Q: How does a nanobody grip a site where acidic side chains sit among hydrophobic ones along exposed strands? The target is an ArnR1-like winged helix-turn-helix domain-containing protein from Archaea.

Target sequence: METRRSKLEIYLEVLKIVKGGTDKPTRIMYQANISWQPLMKILSSMVSQELIEEIDMTSGGRRRDKRTSRIYVITMKGEQVIRYFKGVKDFELKDVNIPL

Starting nanobody: EVQLVESGGGLVQAGDSLRLSCTASGRTFGIHIMAWFRQAPGKEREFVSVIVLKIGRTDYADSVRGRFSISADSAKNTVYLQMNSLKPEDTAVYYCAVYVPAGSPKVGVEEDYDHWGQGTQVTVSS

Predicted complex (target, then binder):
């Protein structure tokens, strides 16, 4: 039985999944092992903070459900956030206790 | 300023193949999405194909799916459109377009693209 992940751990895990090139939200949901509504809140937050970009893959005026056509791609700012938390963790493991 | 140059158009017979190229130059930093549109005489410009450069995700209009293939060389800011099994209905001016700004672009909507090439003519005779 896996231990329950913190909110921050889930947030960073989703961001890393998107960095890895998983773009479709149903695939992100599966890999992150979270339900749809929490995932949509996380993705919306990341878009608002410019950590990821939302792209509507709907082709030229066809009748499609917009939610099924949206994909997510990491930004440079999102990559910097991942590096920041990697750096903080490495630092805490060695020399300095940094509050989170 | 971004400049787009299309090439590879020409006159071919039905069933032939043709490969279009589009190279972005100038301030190409941040180009994110590259797409092909086409306009046949007397018709509105329509979406053909798109590639999201960072992840290689592609899509196609239904009329070309299975026959056309989009690819990119991101290091050169160049997109290619391989057009196989060409039909007279594919006769059009083919335009390259790019999207640069962050946001929520819709790939099939021509108004969301920031820069356009001048187009290259493709003519398919029967």
């Amino acid at each position: 039985m896996e231990t329950r992940r913190s909110k921050l751990e889930i947030y960073l895990e989703v961001l890393k999944i998107v960095k890895g090139g998983t773009d479709k939200p149903t695939r992100i949901m599966y890999q992150a092992n979270i339900s749809w509504q929490p995932l949509m809140k996380i993705l919306s937050s990341m878009v608002s903070q410019e950590l990821i970009e939302e792209i509507d893959m709907t082709s030229g005026g066809r009748r499609r459900d917009k939610r099924t056509s949206r994909i997510y791609v990491i930004t440079m700012k999102g990559e910097q956030v991942i590096r920041y938390f990697k750096g903080v963790k490495d630092f805490e493991l060695k020399d300095v206790n940094i509050p989170l | 300023e971004v400049q787009l140059v299309e090439s590879g158009g020409g006159l071919v017979q039905a069933g032939d193949s043709l490969r279009l190229s589009c190279t972005a130059s100038g301030r190409t930093f941040g180009i994110h999405i590259m797409a092909w549109f086409r306009q046949a005489p007397g018709k509105e410009r329509e979406f053909v194909s798109v590639i999201v450069l960072k992840i290689g995700r592609t899509d196609y209009a239904d009329s070309v799916r299975g026959r056309f293939s989009i690819s990119a060389d991101s290091a050169k800011n160049t997109v290619y459109l391989q057009m196989n099994s060409l039909k007279p209905e594919d006769t059009a001016v083919y335009y390259c377009a790019v999207y640069v700004p962050a946001g929520s672009p819709k790939v099939g909507v021509e108004e969301d693209y920031d820069h356009w090439g001048q187009g290259t003519q493709v003519t398919v005779s029967s």

A: It has to cover nonpolar surface while leaving charged and backbone groups with partners or access to water. Every structure and binding outcome here is computed, and none is measured. Numbering runs sequentially along each chain, without an antibody scheme, and residues are the binder's unless marked as the target's.

Q: What does V52I + P105R do?

A: Predicted affinity decreases. In CDR2, V52 rests against target I55 and M57, whereas isoleucine keeps only the first contact, although R57 picks up the second. In CDR3, R105 adds a backbone hydrogen bond to target E54 but gives up proline's packing on target I55. The new bond may not repay the lost nonpolar fit.

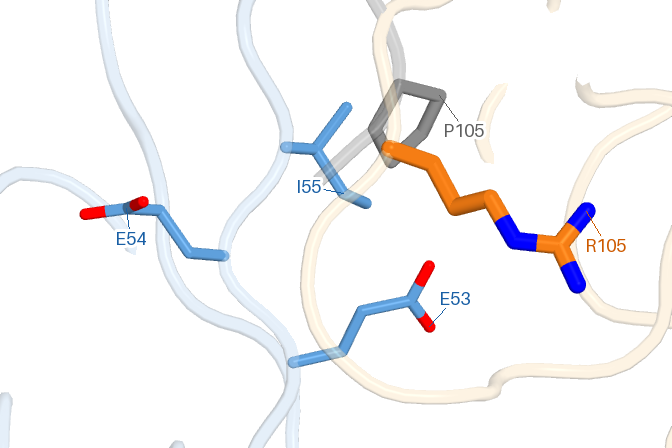
P105R beside target E53, E54 and I55, with the old side chain gray, the new one orange and target residues blue. Throughout, dashed lines are the polar contacts of just the one model drawn; a bond that most other predictions lack is treated as absent in the text.

Q: And K54F + V107T?

A: This mutant is inferior to the start by the score. K54 in CDR2 forms a salt bridge with target E79 and lies against target V73 and I74, while phenylalanine finds no stable contact. T107 in CDR3 adds hydrogen bonds to the backbone of target D56 and T58, so losing the lysine seems the likelier cost.

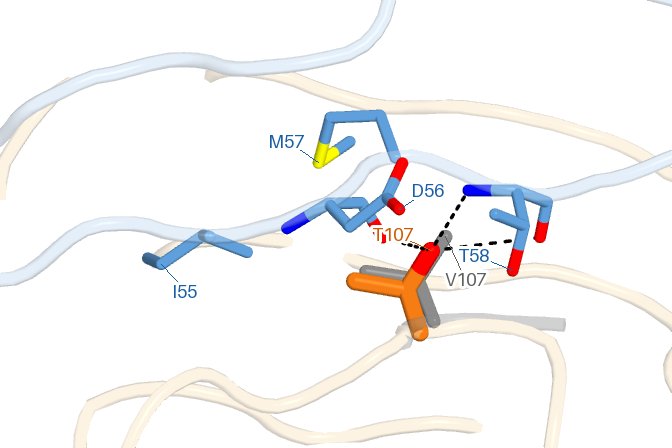
V107T with target D56, M57 and T58.

Q: How about A102G + K106L in CDR3?

A: Predicted affinity decreases. Position 102 only grazes target E53 either way. L106 keeps lysine's packing on target D56 and T58 and removes a positive charge near target K66. That looks favorable, so the contacts leave the decline unexplained.

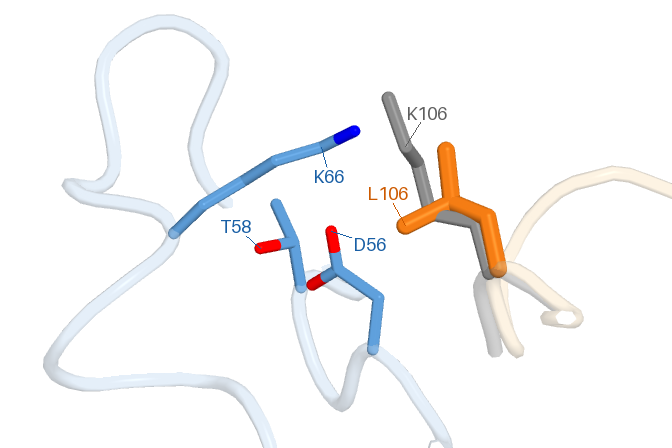
K106L with target D56, T58 and K66.

Q: What comes of I55R + G108Y?

A: It is far inferior by the score, and the nanobody cannot be placed reliably on the target. Originally, CDR2's I55 sits against target D23 and V73, and CDR3's G108 makes a backbone hydrogen bond with target T58. Either larger side chain might disrupt that fit.

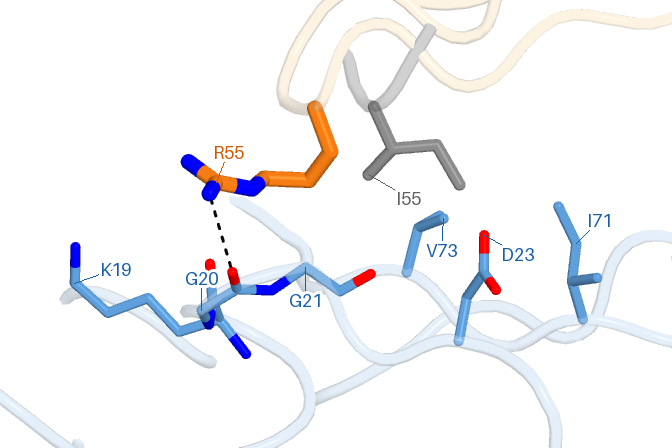
I55R with target G21, D23, I71 and V73.

Q: What about Y99R + K106T?

A: Predicted affinity is essentially unchanged, so the start remains the best design so far. In CDR3, position 99 loses a faint contact with target E53. T106 still meets target D56 and T58, without a like charge beside target K66. Relieving that repulsion again brings no evident gain.

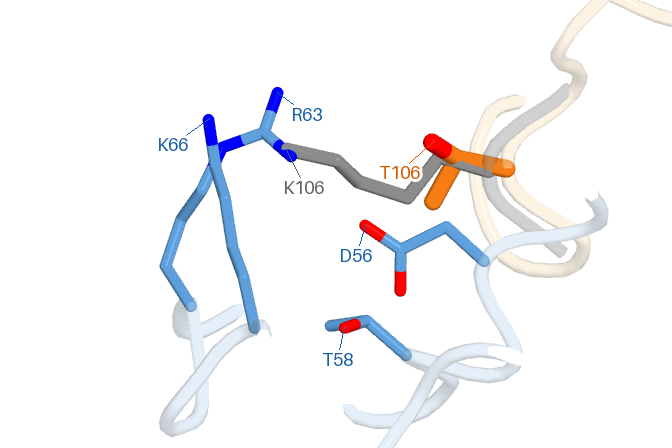
K106T with target D56, T58 and K66.

Q: How does H32R + V109N fare?

A: Predicted affinity increases, making this the best design so far, and both swaps carry forward. In CDR1, H32 hydrogen-bonds to target E53. Arginine keeps the packing there and forms a salt bridge, as its dependable positive charge suits a carboxylate. CDR3's position 109 has no lasting contact before or after, and D59 loses its hydrogen bond to target S59. The salt bridge is the plausible cause, though neither swap is tested alone.

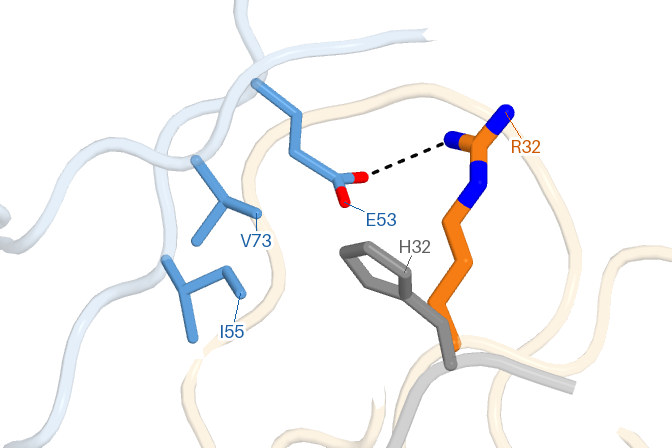
H32R with target E53, I55 and V73.

Q: On that background, what does G103A + S104G do?

A: The mutant is inferior by the score. In CDR3, A103 loses glycine's light touch on target E53 and E54. S104 lies against target E54 in this background, but glycine hardly reaches it, suggesting that a side chain is useful there.

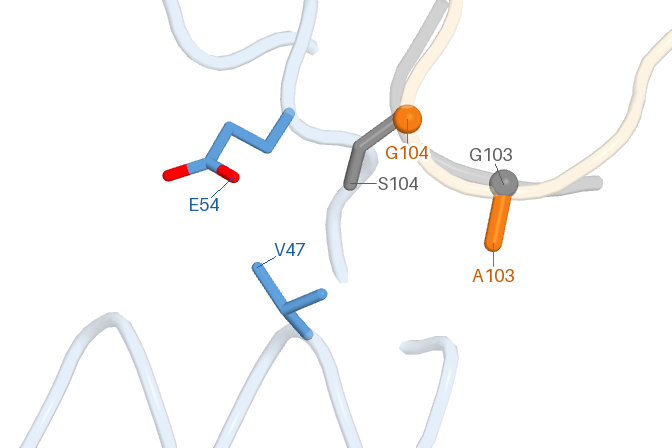
G103A + S104G with target V47 and E54.

Q: And V50F + S104H?

A: Predicted affinity decreases sharply. F50 in CDR2 presses on target M57, which valine only brushes. R57 also gains contact with that methionine, while V52 loses it. H104 meets target V47 instead of target E54. The larger rings may be displacing better contacts than they make.

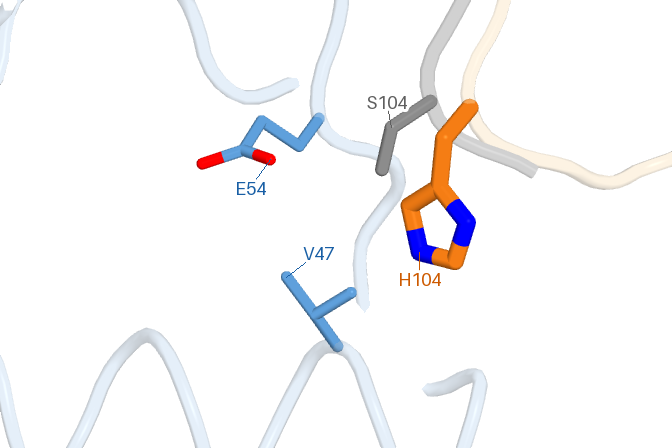
S104H with target V47 and E54.

Q: What happens with V52T + R57S in CDR2?

A: The result is far inferior by the score, with no trustworthy binding geometry. In the best design so far, R57 forms a salt bridge with target D23 and leans on target I71, despite the positive target K24 nearby. Serine lacks its reach and charge, while threonine brings a hydroxyl where V52 meets the nonpolar target I55 and M57. Either could be costly.

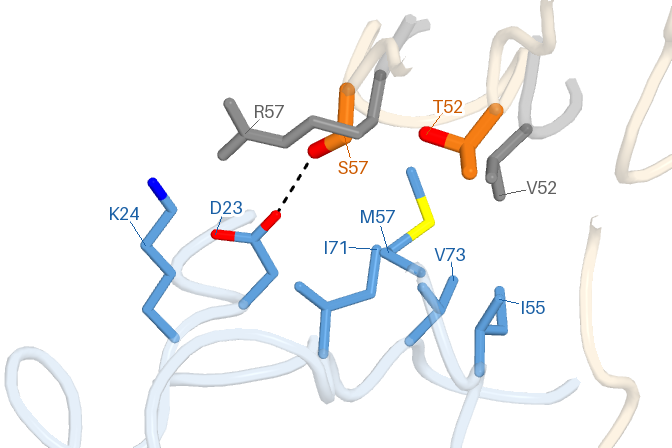
V52T + R57S with target D23, I55, M57 and I71.

Q: And V52N + R57L at the same positions?

A: Predicted affinity decreases steeply, and the modelled complex is too uncertain to give new contacts. Leucine is nonpolar but cannot pair with the charge of target D23, and asparagine makes position 52 polar. The same two explanations remain possible.

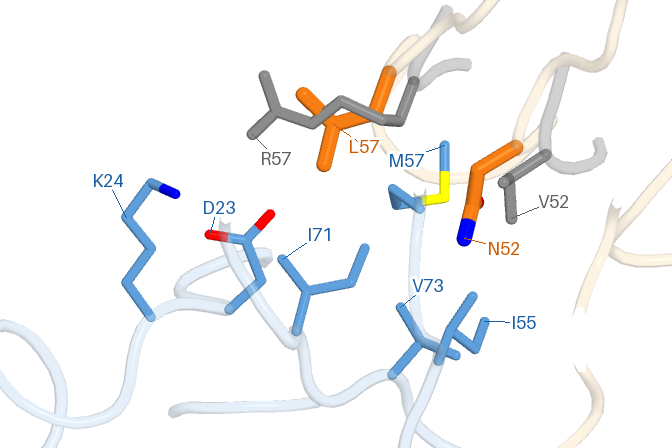
V52N + R57L with target D23, I55, M57 and I71.

Q: What does I55L + R57W give?

A: It is far inferior by the score, again without a dependable placement. Leucine reshapes the side chain facing target D23 and V73, and tryptophan cannot reproduce arginine's salt bridge. Failure with V52 intact strengthens the case for R57, without isolating it.

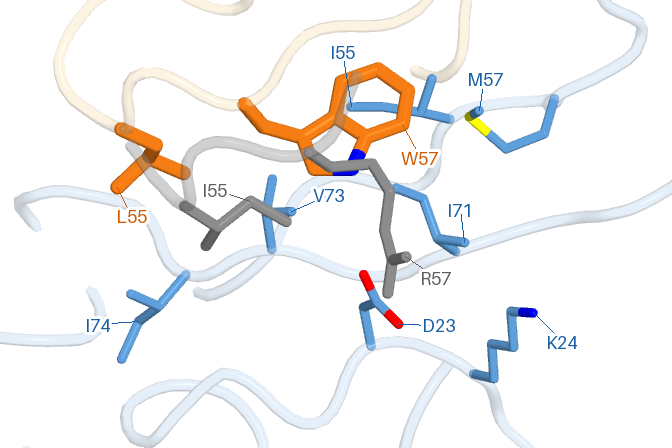
I55L + R57W with target D23, I71 and V73.

Q: How about D59V + S104F?

A: Predicted affinity decreases. V59 in CDR2 settles against target M57, which aspartate scarcely meets, and F104 reaches target V47 while keeping target E54. Extra packing does not account for a decline, though a ring may fit poorly at 104.

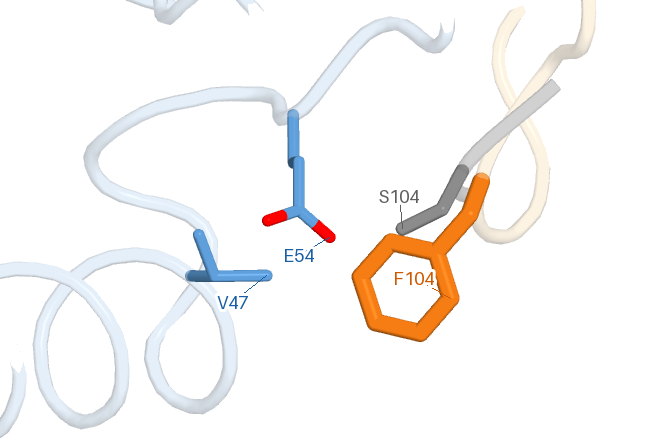
S104F with target V47 and E54.

Q: What about R32Y + K54N?

A: By the score, it is inferior. Y32 spreads across target E53, V73 and T75, while N54 only skims target V73 and I74. Elsewhere, F29 meets target M76, binder I55 meets target G21, and Y99 hydrogen-bonds to target E53. These gains apparently cannot replace the lost salt bridges to target E53 and E79.

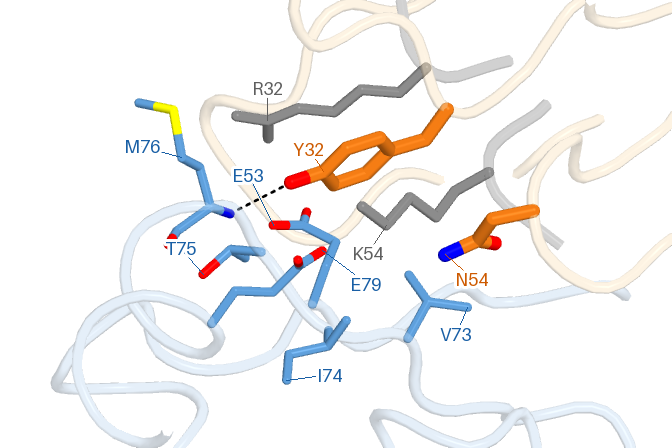
R32Y + K54N with target E53, V73, I74, T75 and E79.

Q: And S104T + P105L?

A: Predicted affinity decreases. T104 adds a hydrogen bond to target E54, and L105 bonds to that residue's backbone. However, proline's contact with target I55 disappears, as does that of V52 with target M57. As with P105R, trading packing for a backbone bond looks unfavorable.

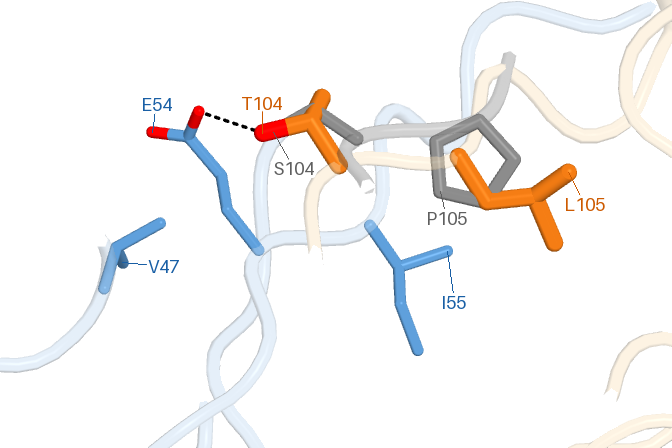
S104T + P105L with target V47, E54 and I55.

Q: How does V52I + I55P compare?

A: It is inferior by the score. This time I52 retains both target I55 and M57. Binder P55 touches target G21 in place of target D23 and V73, and K54 also leaves that valine. Uncovering target V73 may contribute.

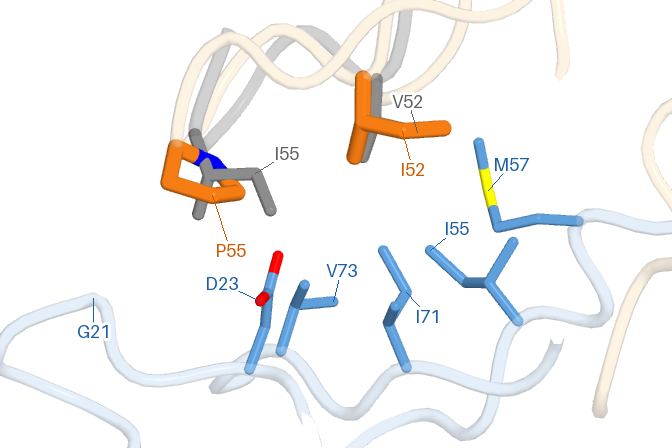
V52I + I55P with target G21, D23, I55, M57 and V73.

Q: What follows from R32E + G103Q?

A: Predicted affinity decreases. E32 replaces the salt bridge to target E53 with a neighboring negative charge, while Q103, like glycine, makes only glancing contact. Charge repulsion is the natural inference.

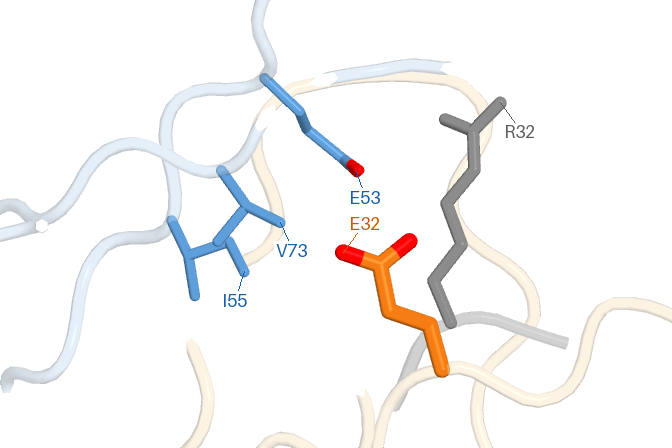
R32E with target E53, I55 and V73.

Q: What does P101A + S104T do?

A: This mutant is superior by the score and becomes the best design so far, with both swaps kept. Where serine simply rests on target E54, threonine also hydrogen-bonds to it and reaches target I55, plausibly helped by its extra methyl group. Position 101 in CDR3 has no persistent contact either way, but removing proline could change the loop's flexibility, so the credit cannot be assigned. Unlike the earlier S104T mutant, this one retains P105.

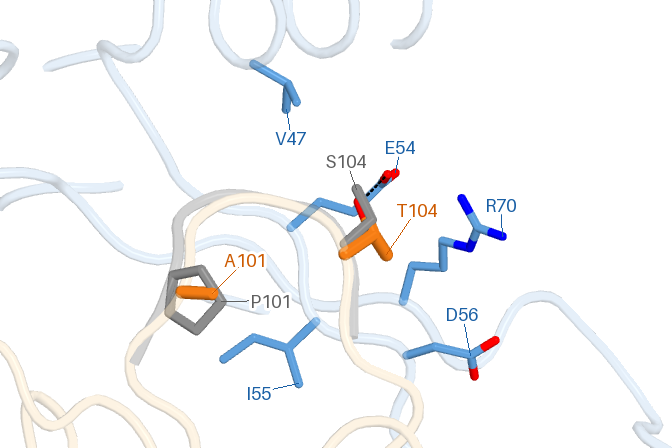
P101A + S104T with target E54, I55 and D56.

Q: From there, how does I33L + T104V fare?

A: Predicted affinity holds about level, and neither swap is kept. In CDR1, leucine covers target I55 as isoleucine does. V104 loses the hydrogen bond but still fits against target E54 and I55, while R32 gains a hydrogen bond to the backbone of target E54. A small branched shape may matter more at 104 than the hydroxyl.

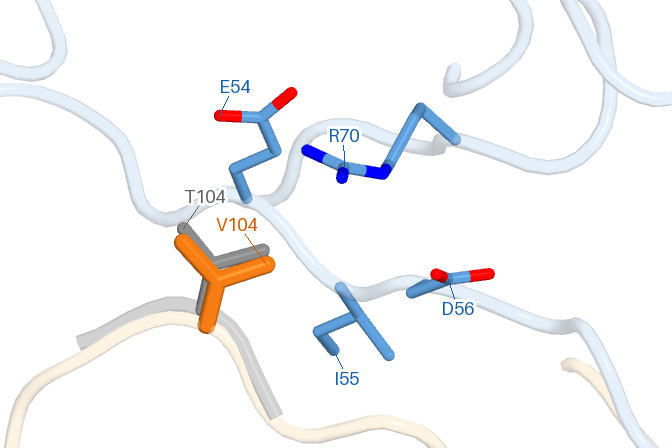
T104V with target E54, I55 and D56.

Q: Which design is best overall?

A: The one carrying H32R + P101A + S104T + V109N. It is superior to the start by the score, and its interface is predicted with moderate confidence.

Final sequence: EVQLVESGGGLVQAGDSLRLSCTASGRTFGIRIMAWFRQAPGKEREFVSVIVLKIGRTDYADSVRGRFSISADSAKNTVYLQMNSLKPEDTAVYYCAVYVAAGTPKVGNEEDYDHWGQGTQVTVSS

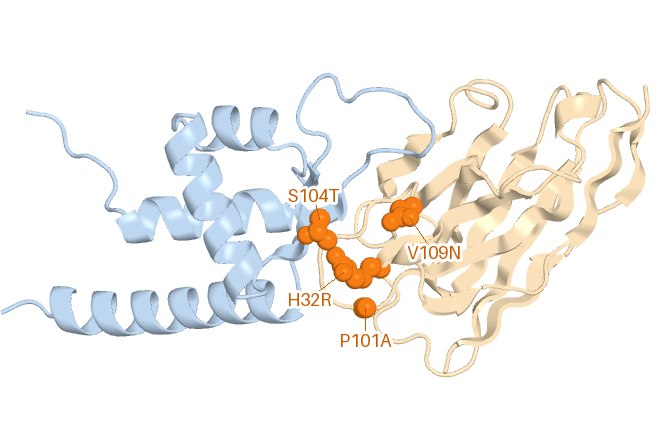
The whole final complex, with the target pale blue, the binder pale orange and side chains that differ from the start as orange spheres.

Q: What does this target want from a binder?

A: The predictions favor long, positive side chains facing its acids: R32 at target E53, K54 at target E79 and R57 at target D23. They also favor aliphatic side chains at binder positions 33, 52 and 55, covering target I55, M57 and V73. In CDR3, P105, V107 and G108 pair their backbones with target D56 and T58, with proline adding packing and a small branched residue fitting at 104.

They disfavor mutants that remove those positive charges, make position 52 polar, replace binder I55 or P105, or put glycine or a ring at 104. Added contacts alone do not ensure higher predicted affinity, and because every mutant pairs two swaps, each preference for a single position remains an inference.